Side-chain swaps in a minibinder against a bacterial PIN domain protein

Here is our target, a bacterial PIN domain-containing protein, or possibly one domain of it: MKLKKYDGNSVNNIVLDTNVLVSGIINPYGNPAKILNLILNGNLIINADARILTEYERVLKNPKFSFPPDHIKILIQFIFHQCSFIVPSPLQIDLIDESDLPFIEVAIHENIPFITGNKKHFDNIDELKIFSPNSLGSGLDS

And here is the 63-residue minibinder we start from: MRELTPAERAERERIKFREFKRELQRLVAEFEARPGELSEEEYLEAFKEFLARMAAKYKRMMQ

The two are predicted to dock like this:
């Protein structure tokens, strides 16, 4: 199983948009599910800070999923243990959605891709490396 | 027998997590091998069952 090559190297470290995580949990078809499985296997490493992990937990608590609370807590504990935990340098940047700031700060600080289905929101950020789920997975189809 | 240092505790945690990841890889393989076409409801239920099994192993091995 190979990841998309990027600058001559395999992509091993990413910043993951919450929406892609959720899509991997609820949609059986497509690259978000493949990305989630790579994370669970340890073949992709999430880079995150506390704000990102808090956001993941908040979204997974949505009653529509009906996850037991202790299962959510353990999933987040696993992600924390598996991830590269980052303390990024703050950015002073105007964003349409300020909730994206932690993801952008970590991605720029580590110089690694931010994986999101919503690439157009970030077109004006030159330092930011962005892949869609399709871009990340389509070139390395198993 | 003396108390473990912070470094020794961290090493024990790394060993435990490595063993947990081996077990998790087996669970992920089983989840990936699930039957063909699932509805979104069926897939979410399969993920909940996977997560329940993962959580049980994590509690046993890590807590």
């Amino acid at each position: 199983m190979k990841l998309k090559k990027y600058d001559g190297n395999s992509v091993n470290n990413i910043v993951l948009d919450t929406n892609v995580l959720v899509s991997g949990i609820i949609n059986p078809y497509g690259n978000p599910a493949k990305i989630l499985n790579l994370i669970l296997n340890g073949n992709l490493i999430i880079n995150a800070d506390a704000r990102i992990l808090t956001e993941y937990e908040r979204v997974l608590k949505n009653p529509k999923f009906s996850f037991p609370p202790d299962h959510i807590k353990i999933l987040i504990q696993f992600i924390f243990h598996q991830c590269s935990f980052i303390v990024p340098s703050p950015l002073q940047i105007d964003l349409i959605d300020e909730s994206d700031l932690p993801f952008i700060e970590v991605a720029i600080h580590e110089n690694i891709p931010f994986i999101t289905g919503n690439k157009k929101h970030f077109d004006n950020i030159d330092e930011l490396k962005i892949f869609s789920p399709n871009s990340l997975g389509s070139g390395l189809d198993s | 027998m003396r108390e473990l240092t912070p470094a020794e505790r961290a090493e024990r945690e790394r060993i435990k997590f490595r063993e947990f990841k081996r077990e998790l890889q087996r669970l992920v393989a089983e989840f990936e091998a699930r039957p063909g076409e699932l509805s979104e409801e069926e897939y979410l239920e399969a993920f909940k069952e996977f997560l329940a099994r993962m959580a049980a192993k994590y509690k046993r091995m890590m807590q």

The site on the target is mostly helical. It offers the hydrophobic side chains of I25, L40, F67, I74, L75 and F78, a loop carrying P28 and Y29, and polar groups such as N37, N41, D70, H71 and Q77. The binder lays two helices and their connecting loop across this surface.

Keep in mind that every structure and outcome here is a prediction model's presumably reasonable guess, and nothing has been measured. Each mutant is built on the best design so far, and its swaps carry forward only if it comes out ahead.

1. We begin with K59E, in the binder's second helix. The lysine forms a salt bridge with target D70 and rests against target I74. Given this swap, the model expects diminished binding. The glutamate still reaches I74, but the salt bridge is gone, and setting two negative charges side by side probably adds to the cost.

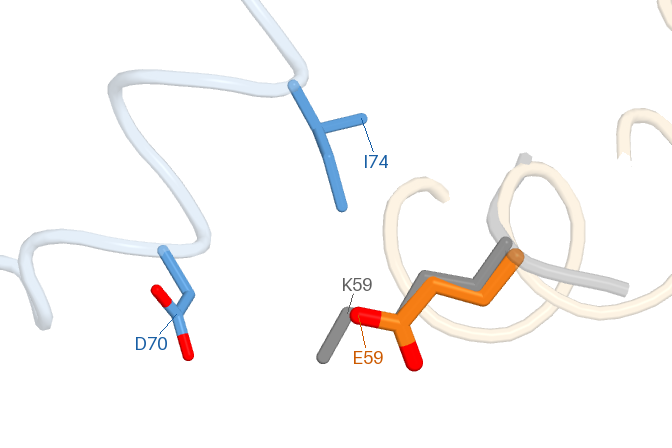
K59E beside target D70 and I74, with the old side chain in gray, the new one in orange and target residues in blue. Each close-up shows one of several predicted models, with close polar atoms joined by dashes; only those that persist from model to model count as bonds in the text.

2. Next is A52V, in the same helix, where the alanine just grazes target H71. The complex is predicted to hold together far less tightly, and the model cannot place the binder reliably. Valine is bulkier and less comfortable in a helix, and either could matter.

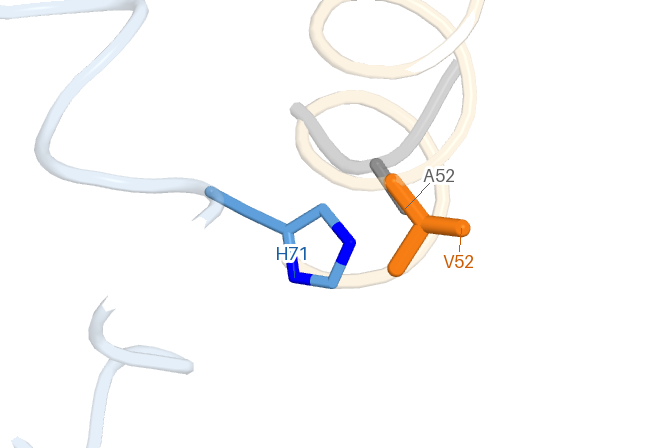
A52V next to target H71.

3. Now we pair E37Q with Y58K. The loop glutamate brushes target Y29, while the tyrosine, on the second helix, lies against target I74 and Q77. What these swaps do to predicted binding is weaken it greatly, leaving no dependable pose. Losing the aromatic ring seems the likelier cause, but we cannot separate the two.

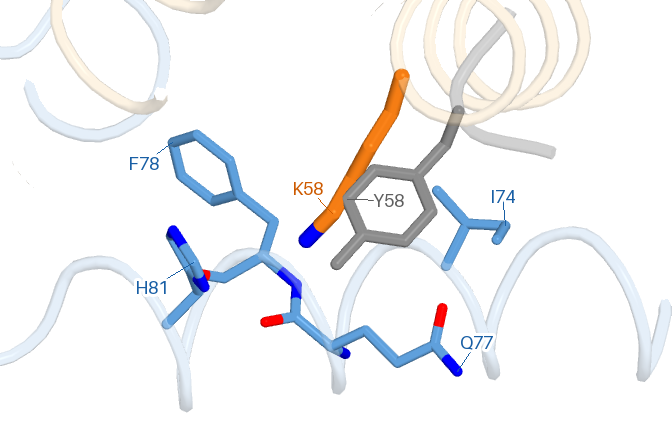
Y58K among target I74, Q77, F78 and H81.

4. This mutant combines P35E and Y43W. The loop proline has no lasting contact with the target. The tyrosine, early in the second helix, hydrogen-bonds to the backbone of target G24 and touches target I25 through P28. Next to the best design so far, the mutant is predicted to bind better, so both swaps carry forward. E35 makes no steady contact either, while W43 hydrogen-bonds to the backbone of target I25 and leans on P28. The first helix adjusts too: binder F17, F20 and K21 gain contacts with target Q77, I74 and L40, respectively, while binder L24, V28 and E32 stop packing against target F78, L40 and N37. Tryptophan, a broad ring with a hydrogen-bond donor, plausibly suits a proline beside exposed backbone, though the loop swap may contribute.

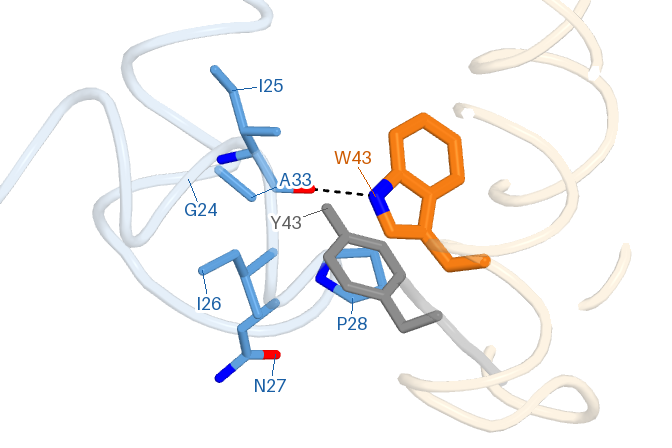
Y43W against the target stretch from G24 to P28.

5. On the first helix, we take F20I with Q25Y. The phenylalanine touches target I74 and F78, and the glutamine touches target L40 and hydrogen-bonds to target N41. For this mutant, the computed strength of binding stays about the same, so we keep neither swap. The pose changes, however: I20 has no steady partner, and Y25 meets target V87. A similar outcome in a different pose does not show that the old contacts are dispensable.

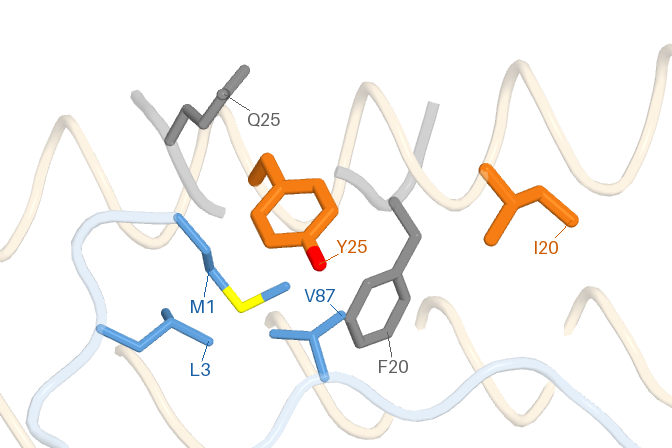
Q25Y and F20I with target M1, L3 and V87, the old binder laid onto the new pose.

6. Consider A55F, where the second helix lightly touches target H71 and I74. With phenylalanine here, the model expects sharply diminished binding and finds no convincing placement. The light contact may reflect a narrow gap, with room for a methyl group but not a ring.

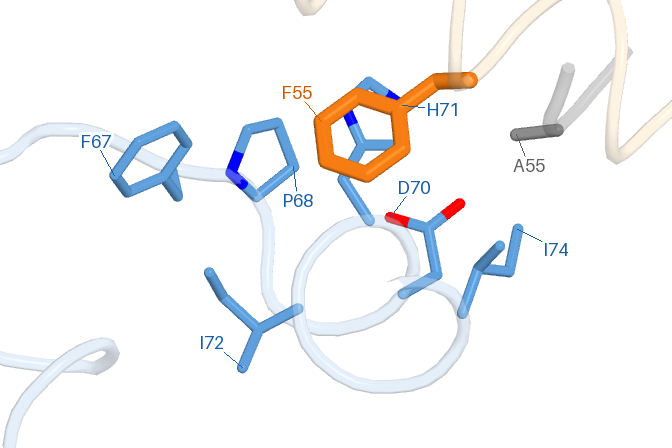
A55F laid onto the earlier pose, near target D70, H71 and I74.

7. Here W43L comes with L51F. The tryptophan holds the target's I25 backbone and P28, and the leucine, midway along the second helix, sits against target F67 and H71. The modelled complex is much less tight than with the best design so far, and its geometry is uncertain. Leucine cannot supply the tryptophan's hydrogen bond, and phenylalanine may crowd its neighbors; either might be enough.

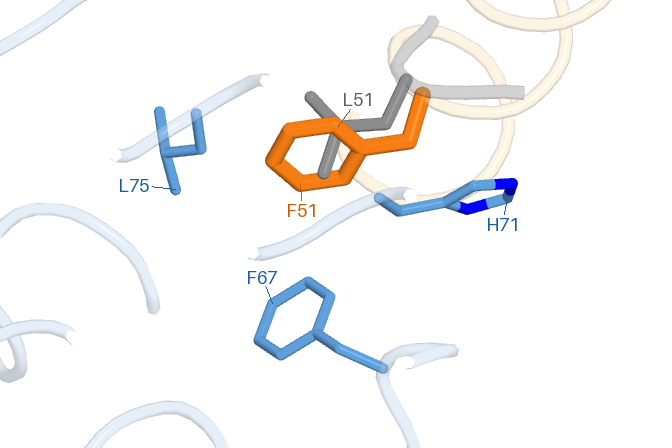
L51F laid onto the earlier pose, with target F67, H71 and L75.

8. Now take L24A and A55I. The first-helix leucine contacts target L40, and the alanine skims target H71 and I74. Their predicted effect is to weaken binding severely, with no settled pose. One swap removes hydrophobic surface and the other adds bulk where space may be short, so both are suspects.

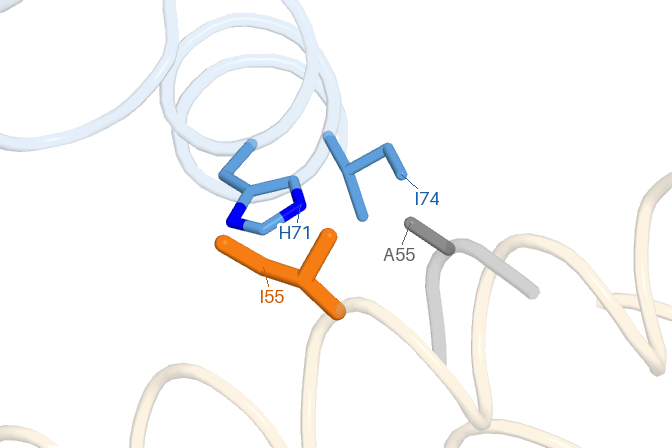
A55I laid onto the earlier pose, beside target H71 and I74.

9. F17V and F20D change neighboring turns of the first helix. F17 lies against target Q77, F78 and H81, and F20 against target I74 and F78. Compared with the best design so far, this mutant is expected to bind far worse. We get no trustworthy contacts, but taking both rings away from target F78 and bringing a charge to that oily surface is probably costly.

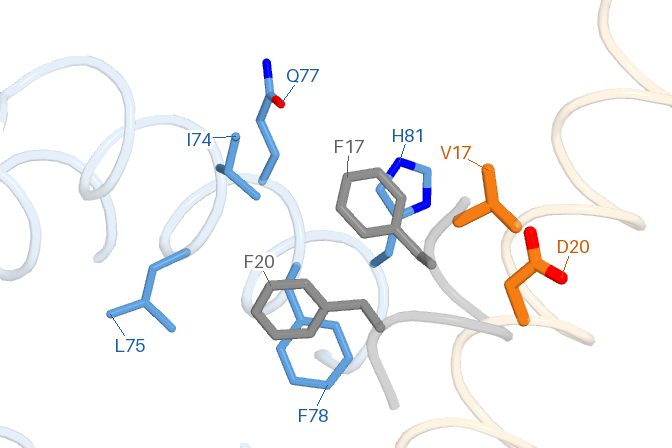
F17V and F20D laid onto the earlier pose, facing target I74, Q77, F78 and H81.

10. We turn to K21F with G36W. The first-helix lysine lies along target L40 and F78, and the loop glycine only brushes target Y29. Predicted binding strength shrinks dramatically, and the binder has no clear position. A rigid ring may fit poorly where the flexible lysine lay, or the loop may need glycine's freedom.

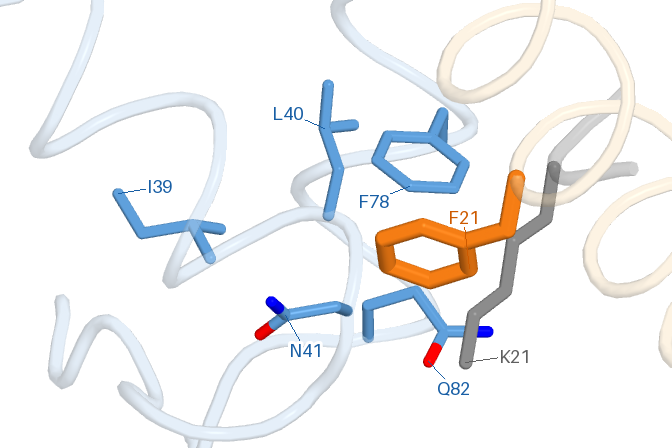
K21F near target L40, N41, F78 and Q82.

11. Back on the second helix, we have K48Q and L51T. The lysine hydrogen-bonds to the backbone of target F65, the leucine touches target H71, and both contact target F67. Given these swaps, the model expects much poorer binding and offers no reliable arrangement. Both replacements are shorter, so together they may leave target F67 poorly covered.

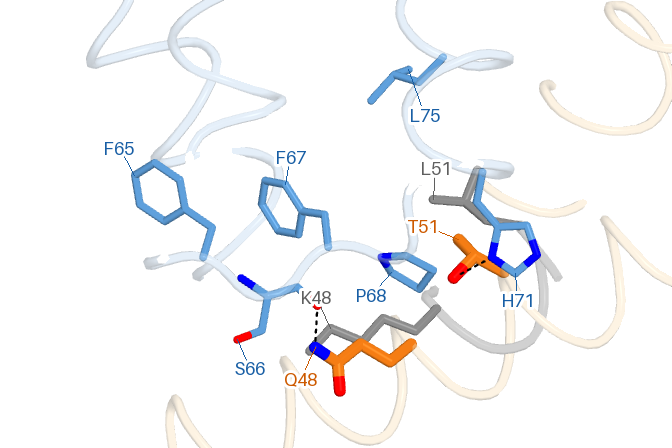
K48Q and L51T around target F65, S66, F67 and H71.

12. A52S returns us to the alanine at the edge of target H71. This complex is computed to be far less tight than our reference, without a well-defined pose. Serine is hardly larger, so that faint contact explains little. Both serine and valine favor helices less than alanine does, which could be the common thread.

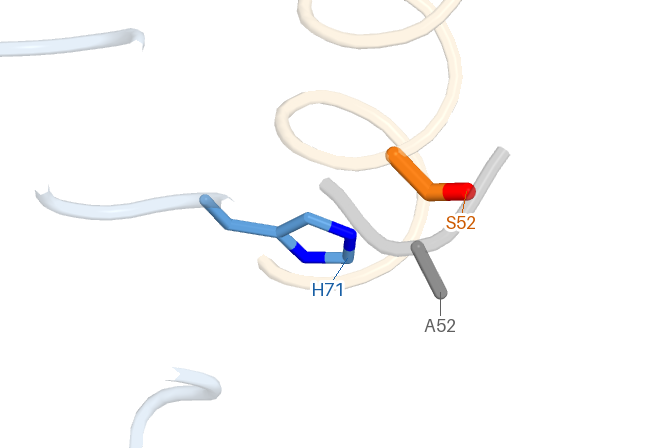
A52S next to target H71.

13. This mutant joins L44A to A55I, both on the second helix. The leucine makes glancing contact with target I25 and F67, as the alanine does with target H71 and I74. What the pair does, in the model, is weaken binding greatly and leave the placement unresolved. Every mutant that enlarges binder A55 has now fared badly, which fits crowding, although L44A may do its own damage.

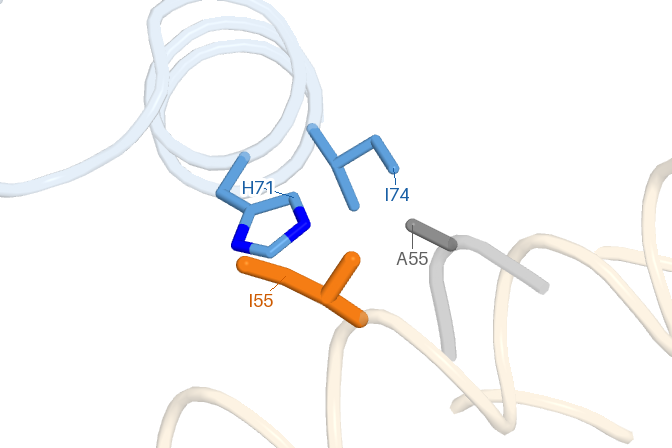
A55I overlaid on the earlier pose, with target H71 and I74.

14. Next come F20M and L24H. The phenylalanine covers target I74 and F78, and the leucine meets target L40. Beside the best design so far, the mutant is predicted to bind much worse, and its contacts cannot be read with confidence. A floppier chain and a more polar ring may match this hydrophobic patch poorly.

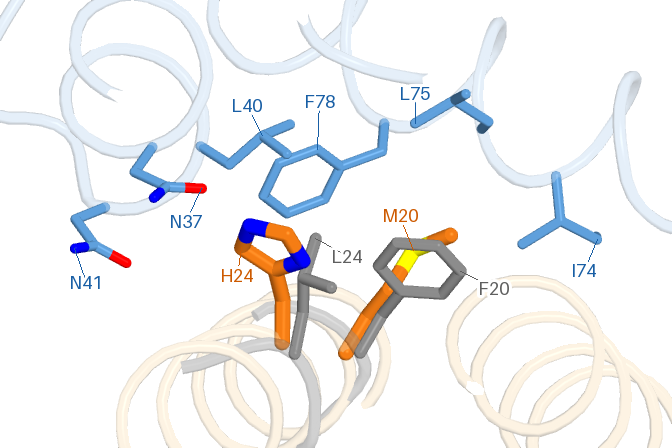
F20M and L24H facing target L40, I74 and F78.

15. Now we see K21L alone, replacing the lysine that spans target L40 and F78. Expected binding strength falls steeply, and no dependable pose emerges. Hydrophobic neighbors do not guarantee that a hydrophobic swap will work. Lysine may offer a slender stem for packing and a charged tip for the solvent, a combination that leucine and phenylalanine both lack.

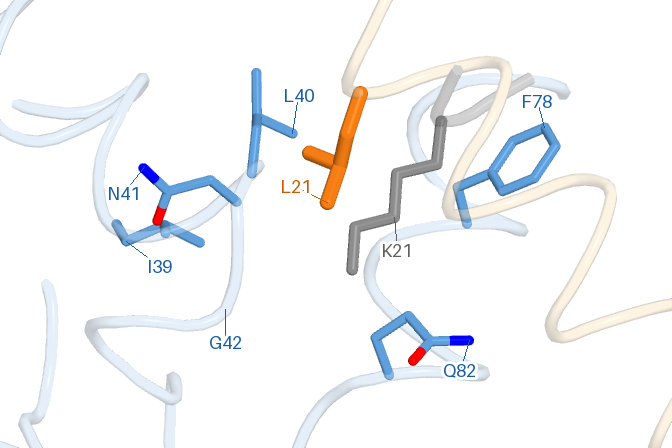
K21L among target L40, N41, F78 and Q82.

16. F47I changes a second-helix ring that nestles among target I25, F67 and L75. Given isoleucine, the model expects greatly diminished binding. I47 retains only target F67. Binder K16 gains a hydrogen bond to target Q77, and binder F20 and L51 pick up target L75, but these apparently cannot replace a ring that bridges the patch.

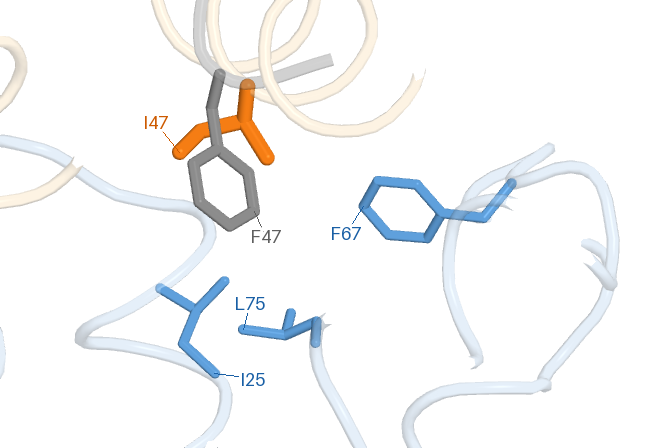
F47I with target I25, F67 and L75.

17. With K16F, we change a first-helix lysine that only just reaches target Q77. The complex is predicted to be tighter than with the best design so far, and we keep the swap. F16 settles against target I74, and binder Y58 gains a hydrogen bond to target Q77. The new ring probably extends the hydrophobic cover that binder F20 and Y58 already give I74.

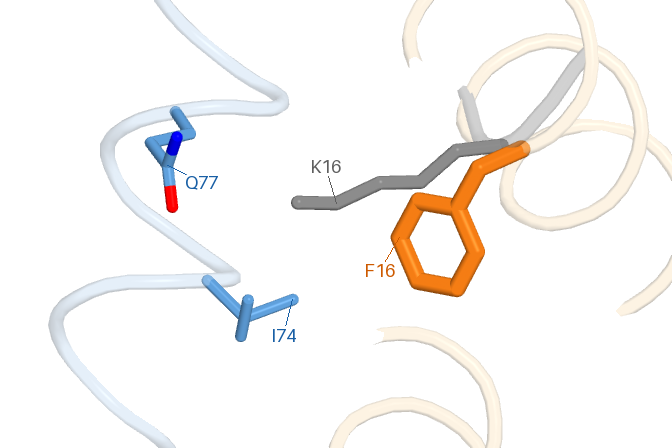
K16F beside target I74 and Q77.

Our best design overall carries K16F, P35E and Y43W, and is predicted to bind far better than the start, with a confidently modelled interface: MRELTPAERAERERIFFREFKRELQRLVAEFEAREGELSEEEWLEAFKEFLARMAAKYKRMMQ

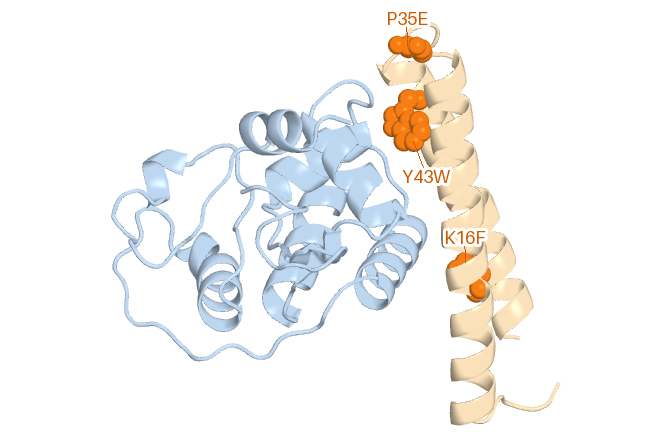
The whole final complex, with the target in pale blue, the binder in pale orange and the side chains from K16F, P35E and Y43W as orange spheres.

So what does this target want? The predictions favor aromatic rings over its hydrophobic patches: binder F16, F17, F20 and Y58 around target I74 and F78, binder F47 across target I25, F67 and L75, and binder W43 against target P28. Leucines at binder positions 24 and 51 fill in beside target L40 and F67. Among these positions, single swaps support only 16 and 47; the others rest on paired swaps and modelled contacts.

The favored design also has polar anchors. Binder Q25 and E32 hydrogen-bond to target N41 and N37, the backbone of binder L38 holds target Y29, and binder W43 and K48 reach the target's backbone. Lysine is preferred at binder position 21, along target L40 and F78, and at 59, near target D70, although that starting salt bridge is not among the final design's contacts.

Finally, the predictions favor leaving binder A52 and A55 as alanines opposite target H71. They argue against adding bulk there, putting a negative charge beside target D70, making binder position 21 purely hydrophobic, or trimming the rings that span the interface.